Scientist: Which surface of the target does this antibody Fv cover? The target is a BRCT domain of the DNA repair protein Crb2 from Schizosaccharomyces pombe.

Target sequence: SNQLIFDDCVFAFSGPVHEDAYDRSALETVVQDHGGLVLDTGLRPLFNDPFKSKQKKLRHLKPQKRSKSWNQAFVVSDTFSRKVKYLEALAFNIPCVHPQFIKQCLKMNRVVDFSPYLL

Starting Fv: VH: QVQLVQSGAEVKKPGASVKVSCKASGYTFTKYPINWMRQAPGQGLEWMGWIFAFLDYATYADKFQGRVTFTLDTSISTAYMELSRLRSDDTAVYYCARLFVSDENKEYWGQGTLVTVSS VL: DVVMTQSPLSLPVTLGQPASISCRSSQSVVDRDGNTLLHWYLQKPGQSPQLLIYLASKRASGVPDRFSGSGSGTDFTLKISRVEAEDVGVYYCMQKLQGRRTFGQGTKLEIK

Backbone model:
Amino acid sequence: SNQLIFDDCVFAFSGPVHEDAYDRSALETVVQDHGGLVLDTGLRPLFNDPFKSKQKKLRHLKPQKRSKSWNQAFVVSDTFSRKVKYLEALAFNIPCVHPQFIKQCLKMNRVVDFSPYLL
Amino acid sequence: QVQLVQSGAEVKKPGASVKVSCKASGYTFTKYPINWMRQAPGQGLEWMGWIFAFLDYATYADKFQGRVTFTLDTSISTAYMELSRLRSDDTAVYYCARLFVSDENKEYWGQGTLVTVSS
Amino acid sequence: DVVMTQSPLSLPVTLGQPASISCRSSQSVVDRDGNTLLHWYLQKPGQSPQLLIYLASKRASGVPDRFSGSGSGTDFTLKISRVEAEDVGVYYCMQKLQGRRTFGQGTKLEIK
Repeated sequence: SNQLIFDDCVFAFSGPVHEDAYDRSALETVVQDHGGLVLDTGLRPLFNDPFKSKQKKLRHLKPQKRSKSWNQAFVVSDTFSRKVKYLEALAFNIPCVHPQFIKQCLKMNRVVDFSPYLL
Repeated sequence: QVQLVQSGAEVKKPGASVKVSCKASGYTFTKYPINWMRQAPGQGLEWMGWIFAFLDYATYADKFQGRVTFTLDTSISTAYMELSRLRSDDTAVYYCARLFVSDENKEYWGQGTLVTVSS
Repeated sequence: DVVMTQSPLSLPVTLGQPASISCRSSQSVVDRDGNTLLHWYLQKPGQSPQLLIYLASKRASGVPDRFSGSGSGTDFTLKISRVEAEDVGVYYCMQKLQGRRTFGQGTKLEIK
């Protein structure tokens, strides 16, 4: 069943591009199948949000080409060293998580605590 | 070296099911989906879907939804495709593949498995 | 699903001459990061398909530079500058937008 566990979430994927990386396209598909939004310009929309006024929680993001709102943002990467857009996430305090976060969310059928999956 | 080896040819009657295996070697089986395609004699390629061991998740092309099931045995790095309620127009060569991942510029296809459905 | 339409479906070519194969998609195959998710394959007689061109224009490992791909959005072209006997087979375009894949009908290239 396709429960929409990521309905209030937005994800940016920091390009795994070699054989040792998890397949990004498959991860994106799974997120979308479960209601999540994948950012098409990386982290640029996140920089346009006034995160600093609400630093205690993830803020409402204003997607450029989407019709729904969300409360949570994540950057997904399998290593810290793949950080072209990763540094932008750190500057805005957006969690950078390993793909195992997505796996655990699917297993538990809900958005789990991301802390164990931080890079 | 990466290798995908499929099970042998099958002859089936309409209404039966067929299960094709695809054994992978030479890479981390769980990090990449296995895609399934088929090709009827003298016809073009059709994508049937994929299964991703890391997430224990499968997606199916609309045409095959409800008739095809993908499964895995990760202990022997093997993927399976089972197609049910066979019809004569299911006669085809069935392929498994680890498809392109960016910066790899390589794909790996199995040798193909001919399934013949005759009335 | 995104429909991929190839032309021509049959392409007899004189050895040493150029060849050109067209592929059109029913919608843009550019993802949200600007990647053009269009690949070209060659299936030689009796063989599994092999990747020739990925991301519309990039040659796969071991593919001779006489093969080139171009195009954007919905219109794509595979060109062979000088056809050789080993180029015989069926050529397919394939898109993978949103992780879902569809192939064109195939173009059978033969030496005339």

Colleague: It covers an acidic loop around Glu19 and Asp20, the helix from Arg24 to His34, and a second helix from Pro99 to Leu106. Heavy-chain CDR-H1 follows the loop, CDR-H2 lays hydrophobic side chains across the helices, and light-chain CDR-L1 reaches target Arg24 and Asp40. Numbering runs sequentially along each chain, without an antibody scheme. All structures and binding outcomes here are computer predictions, not measurements.

Scientist: What does heavy-chain L55F do?

Colleague: It is predicted to be tolerated, with no real change, so the template, our best design so far, stays. Leucine already lies against target Leu27, Val30, Lys103 and Leu106. Phenylalanine keeps these and adds Ile102, while heavy-chain Phe54 loses a backbone hydrogen bond to target Lys103. The patch seems to accept either hydrophobic side chain.

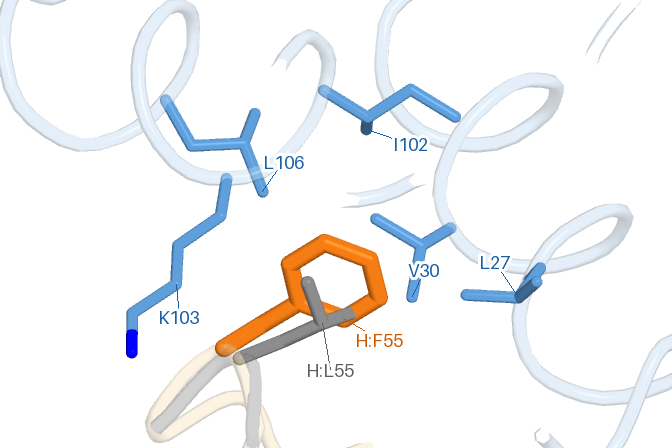
Heavy-chain L55F, with the old side chain gray, the new one orange, and target Leu27, Val30, Ile102, Lys103 and Leu106 blue. In every panel, a dashed line is a polar contact in that particular model; the discussion ignores those that don't recur across predictions.

Scientist: And heavy-chain R98Y?

Colleague: That is predicted to be damaging. Neither residue holds a steady target contact, so the effect may be indirect: heavy-chain Lys31 leaves target Tyr22, and heavy-chain Phe52 trades target Leu27 for Asp23. The arginine may help position the surrounding loops.

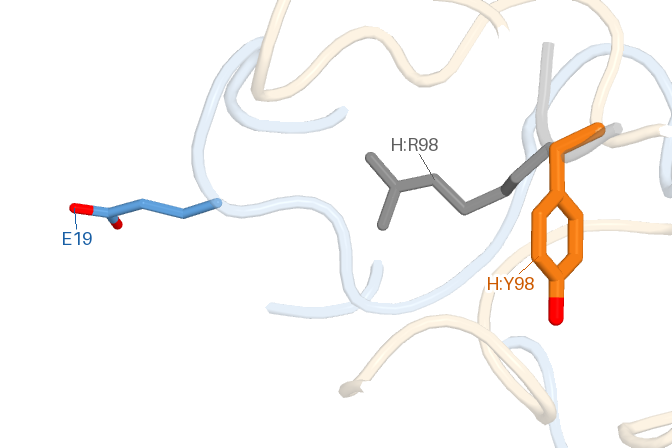
Heavy-chain R98Y with target Glu19.

Scientist: What about heavy-chain Y32H+S102I with light-chain R32S?

Colleague: The mutant is predicted to be tolerated, without displacing the template. Heavy-chain His32 keeps tyrosine's hydrogen bond to the target Glu19 backbone but loses the one to His18. Light-chain Ser32 bonds to target Asp40, where arginine bonded to the Val38 backbone. Heavy-chain residue 102 only grazes target Val17 either way. Gains and losses may cancel.

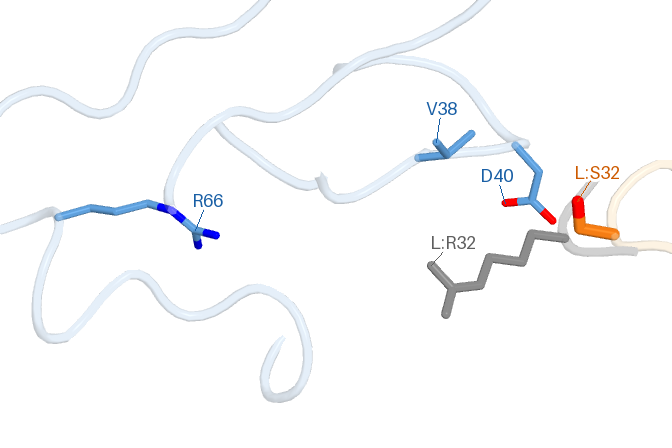
Light-chain R32S with target Val38, Asp40 and Arg66.

Scientist: How does heavy-chain Y32H+F52K+E104K fare?

Colleague: It is predicted to be severely damaging, and no reliable binding arrangement emerges. Heavy-chain Phe52 normally rests on target Ala26 and Leu27, where burying a charged lysine would be costly. That is a plausible cause, though the three substitutions cannot be separated.

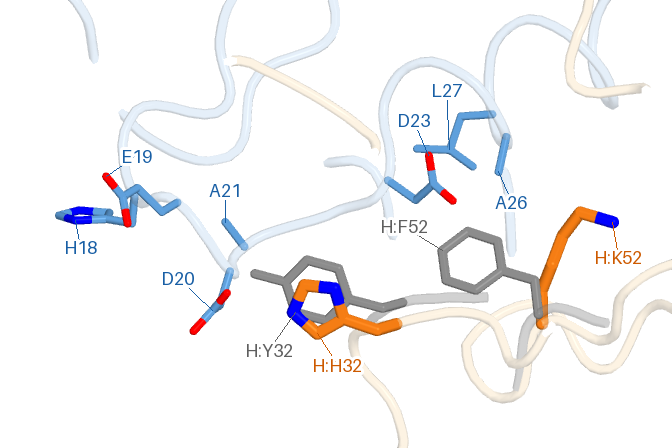
Heavy-chain Y32H+F52K with target His18, Glu19, Asp23, Ala26 and Leu27.

Scientist: What happens with light-chain K96S?

Colleague: It is predicted to be advantageous and becomes the template. Neither lysine nor serine at this CDR-L3 position makes a lasting contact with the target, so the contacts do not explain the gain.

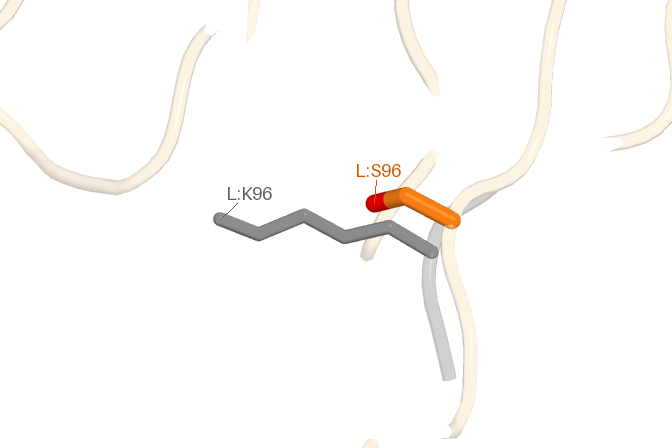
Light-chain K96S, with no target residue near enough to draw.

Scientist: On that template, what about heavy-chain K31H+P33K with light-chain G99Q?

Colleague: The prediction is strongly damaging. Heavy-chain Lys31 hydrogen-bonds to the backbone of target Asp20 and Asp23, whereas histidine engages only Tyr22. Heavy-chain Lys33 forms a salt bridge with target Asp23 but gives up proline's contact with Ala26. Light-chain Gln99 bonds to target Asp23 and Ser25, where glycine made little contact. The Fv shifts, and heavy-chain Tyr32 loses target Glu19. New polar contacts apparently cannot repay the disturbed fit.

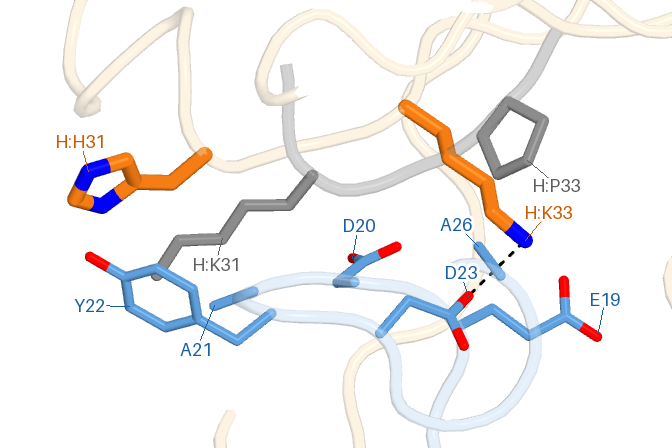
Heavy-chain K31H+P33K with target Asp20, Tyr22, Asp23 and Ala26.

Scientist: And light-chain R32S by itself?

Colleague: It is predicted to be damaging. Arginine's bond to the target Val38 backbone goes, and serine finds hydrogen bonds to Phe13, Arg24, Asp40 and Lys85 as the Fv repositions. Meanwhile, heavy-chain Lys31 loses target Asp20 and Tyr22. The light chain's gains may come at the expense of CDR-H1.

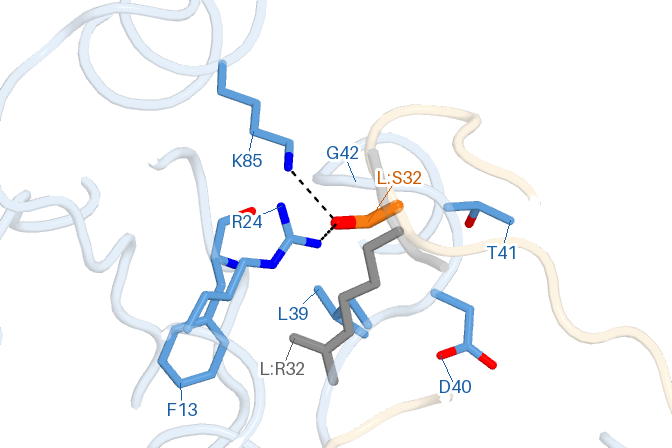
Light-chain R32S, with the old binder overlaid on the new pose, beside target Phe13, Arg24, Asp40 and Lys85.

Scientist: What if heavy-chain Y32H accompanies light-chain R32S?

Colleague: The pair is predicted to be advantageous, and both enter the template. Histidine keeps the bond to the target Glu19 backbone while dropping His18, and serine rests against target Asp40 without arginine's bond to Val38. Since the serine alone is unfavorable on the same template, histidine appears to help in its company, though the contacts do not show why. The pair was neutral earlier alongside heavy-chain S102I and light-chain Lys96, so context matters.

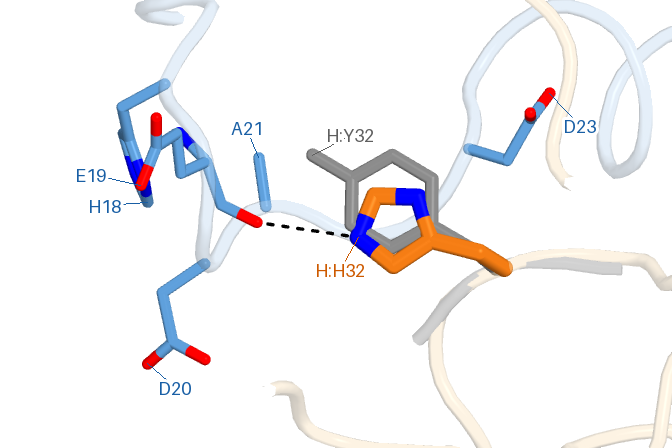
Heavy-chain Y32H with target His18, Glu19, Asp20, Ala21 and Asp23.

Scientist: What comes of heavy-chain T30E+F100S with light-chain D33E?

Colleague: This mutant is predicted to be advantageous, and all three substitutions carry forward. Heavy-chain Glu30 lies against target Tyr22 and hydrogen-bonds to it, where threonine had no stable contact. Light-chain Glu33 keeps aspartate's salt bridge to target Arg24, loses the one to Lys85, and touches Asp40 while approaching the like charge of Glu28. Heavy-chain residue 100 has no steady partner before or after. The Tyr22 contact is an appealing explanation, but no substitution is isolated.

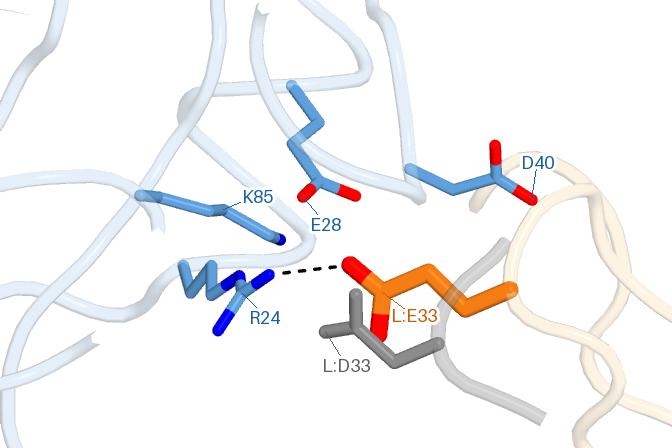
Light-chain D33E with target Arg24, Glu28, Asp40 and Lys85.

Scientist: How about heavy-chain F52N+V101Y?

Colleague: It is predicted to be highly damaging. Phenylalanine's packing on target Ala26 and Leu27 gives way to glancing contacts from asparagine, and the tyrosine, like the valine before it, only brushes the target. The Fv moves, and heavy-chain Glu30 and Lys31 lose hydrogen bonds to target Tyr22 and Asp20. Both mutants that replace heavy-chain Phe52 fare badly, suggesting that its ring matters, although neither changes it alone.

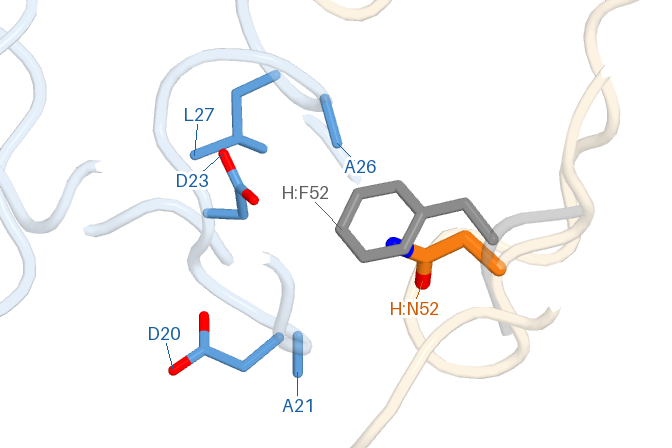
Heavy-chain F52N with target Asp20, Ala21, Asp23, Ala26 and Leu27.

Scientist: And heavy-chain E104D?

Colleague: The substitution is predicted to be tolerated, with little difference, and the template keeps glutamate. That residue has no consistent target contact, while aspartate sits near the negative charge of target Glu19. Any repulsion seems to cost little.

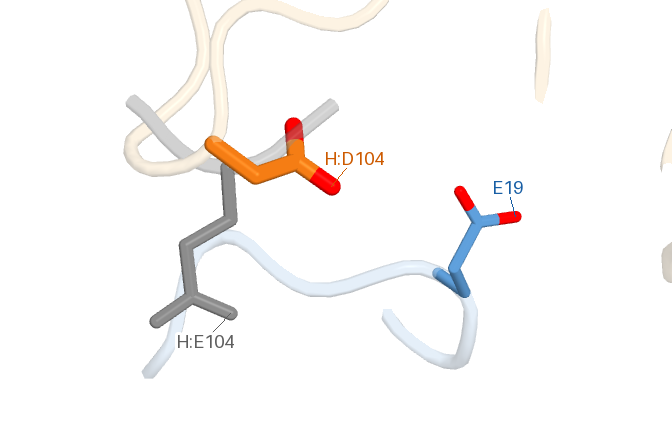
Heavy-chain E104D with target Glu19.

Scientist: What about heavy-chain P33N+F54E with light-chain S32D?

Colleague: Together they are predicted to be severely damaging, and the Fv cannot be placed with confidence. In the template, heavy-chain Phe54 nestles among target Tyr22, Leu27, Pro99, Gln100 and Lys103, heavy-chain Pro33 meets target Asp23 and Ala26, and light-chain Ser32 touches target Asp40. Glutamate would put a charge where a ring fits, and aspartate would face another acid. Either could contribute, as could losing the proline.

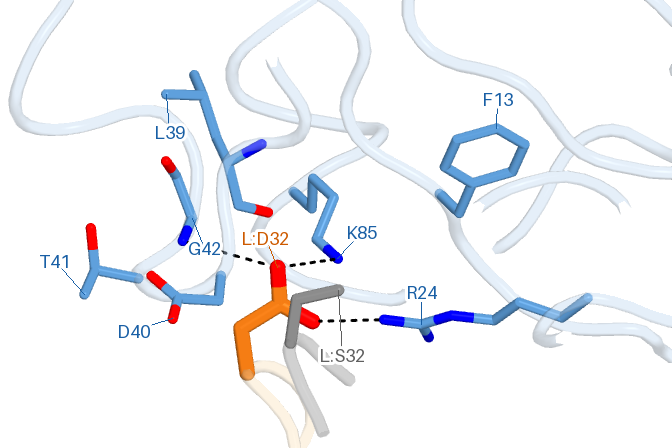
Light-chain S32D, with the old binder overlaid on the new pose, beside target Phe13, Arg24, Asp40 and Lys85.

Scientist: What does heavy-chain P33T do?

Colleague: It is predicted to be tolerated but no improvement, so proline stays. Threonine exchanges packing on target Asp23 and Ala26 for a hydrogen bond to Asp23. Nearby, heavy-chain Lys31 gains a salt bridge to target Asp20, while heavy-chain Glu30 loses its bond to target Tyr22. Proline therefore seems replaceable by at least one small polar residue.

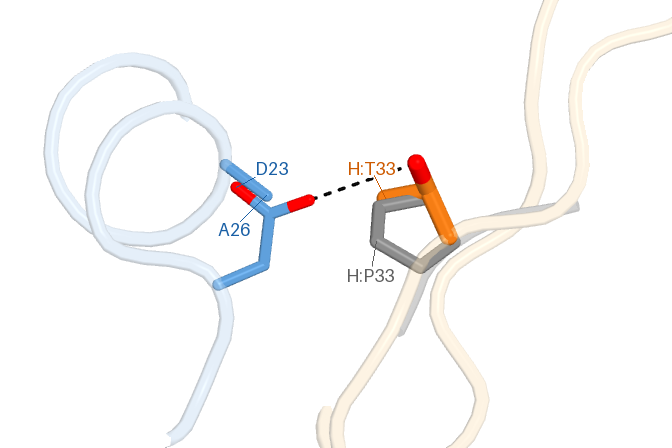
Heavy-chain P33T with target Asp23 and Ala26.

Scientist: And heavy-chain E30I+H32Y+N105R?

Colleague: That combination is predicted to be damaging. Isoleucine loses glutamate's hydrogen bond and packing with target Tyr22. Tyrosine meets target Glu19 much as histidine does, and arginine loses asparagine's faint contact with His18 and Glu19. This fits a useful role for heavy-chain Glu30 without proving it.

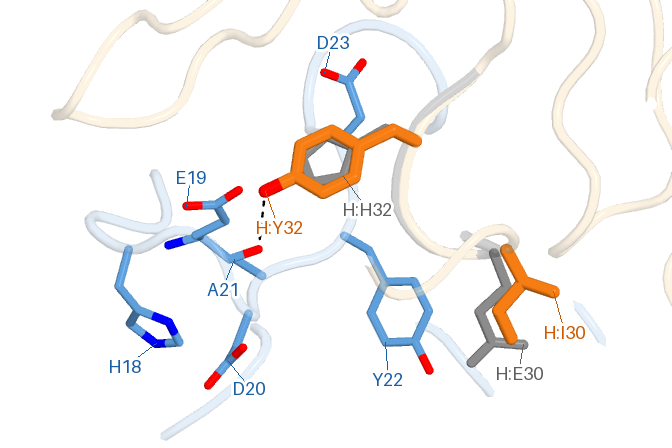
Heavy-chain E30I+H32Y with target His18, Glu19, Asp20 and Tyr22.

Scientist: How does heavy-chain K31M+S102Y with light-chain Q98Y fare?

Colleague: It is predicted to be strongly damaging. Both tyrosines turn marginal contacts into substantial ones, the heavy-chain one with target Arg24, Ser25 and Glu28, and the light-chain one with target Glu28, Thr29, Gln32 and Val38. But methionine only skims the loop that lysine held, the Fv shifts, and heavy-chain Phe52 leaves target Leu27. The added bulk may pull the Fv off its main footing, or losing the lysine may release it.

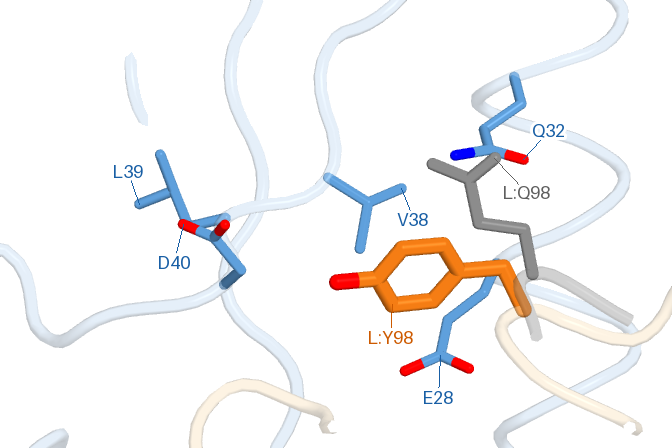
Light-chain Q98Y, with the old binder overlaid on the new pose, beside target Glu28, Gln32 and Val38.

Scientist: Which design is best overall?

Colleague: The one carrying heavy-chain T30E+Y32H+F100S and light-chain R32S+D33E+K96S. Its predicted binding is far better than that of the starting Fv, and its interface is modelled with confidence.

Its sequence: VH: QVQLVQSGAEVKKPGASVKVSCKASGYTFEKHPINWMRQAPGQGLEWMGWIFAFLDYATYADKFQGRVTFTLDTSISTAYMELSRLRSDDTAVYYCARLSVSDENKEYWGQGTLVTVSS VL: DVVMTQSPLSLPVTLGQPASISCRSSQSVVDSEGNTLLHWYLQKPGQSPQLLIYLASKRASGVPDRFSGSGSGTDFTLKISRVEAEDVGVYYCMQSLQGRRTFGQGTKLEIK

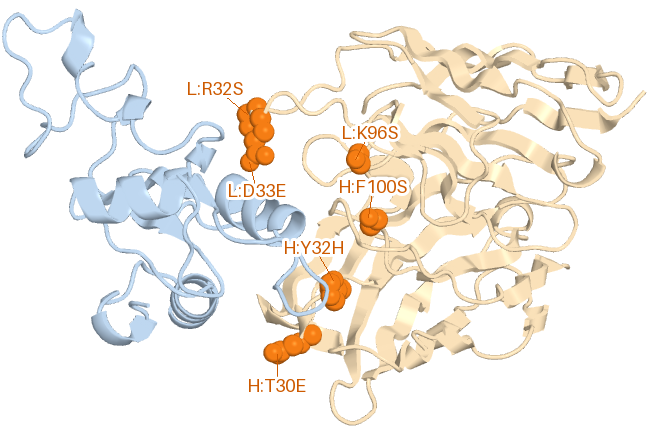
The whole final complex, with the target pale blue, the binder pale orange, and side chains that differ from the start as orange spheres.

Scientist: So what does this target want from a binder?

Colleague: The predictions favor a hydrophobic, largely aromatic CDR-H2. Heavy-chain Trp50, Phe52, Phe54 and Tyr57, with leucine or phenylalanine at 55, cover the helices around target Ala26, Leu27, Val30 and Lys103.

Along the target loop from Glu19 to Asp23, they favor hydrogen-bonding partners: heavy-chain Glu30, Lys31 and His32, followed by a compact proline or threonine. Heavy-chain Arg98 is preferred over tyrosine and forms a salt bridge with target Glu19 in the final design. On the light chain, they favor an acid at 33 facing target Arg24, serine at 96, and serine at 32 when paired with heavy-chain His32.

They disfavor mutants that put charged or polar residues at heavy-chain 52 or 54, or that replace heavy-chain Lys31, though that evidence comes from combined substitutions. They also disfavor new contacts that come with moving the Fv: every mutant that shifts it loses CDR-H1 contacts and is predicted to bind worse.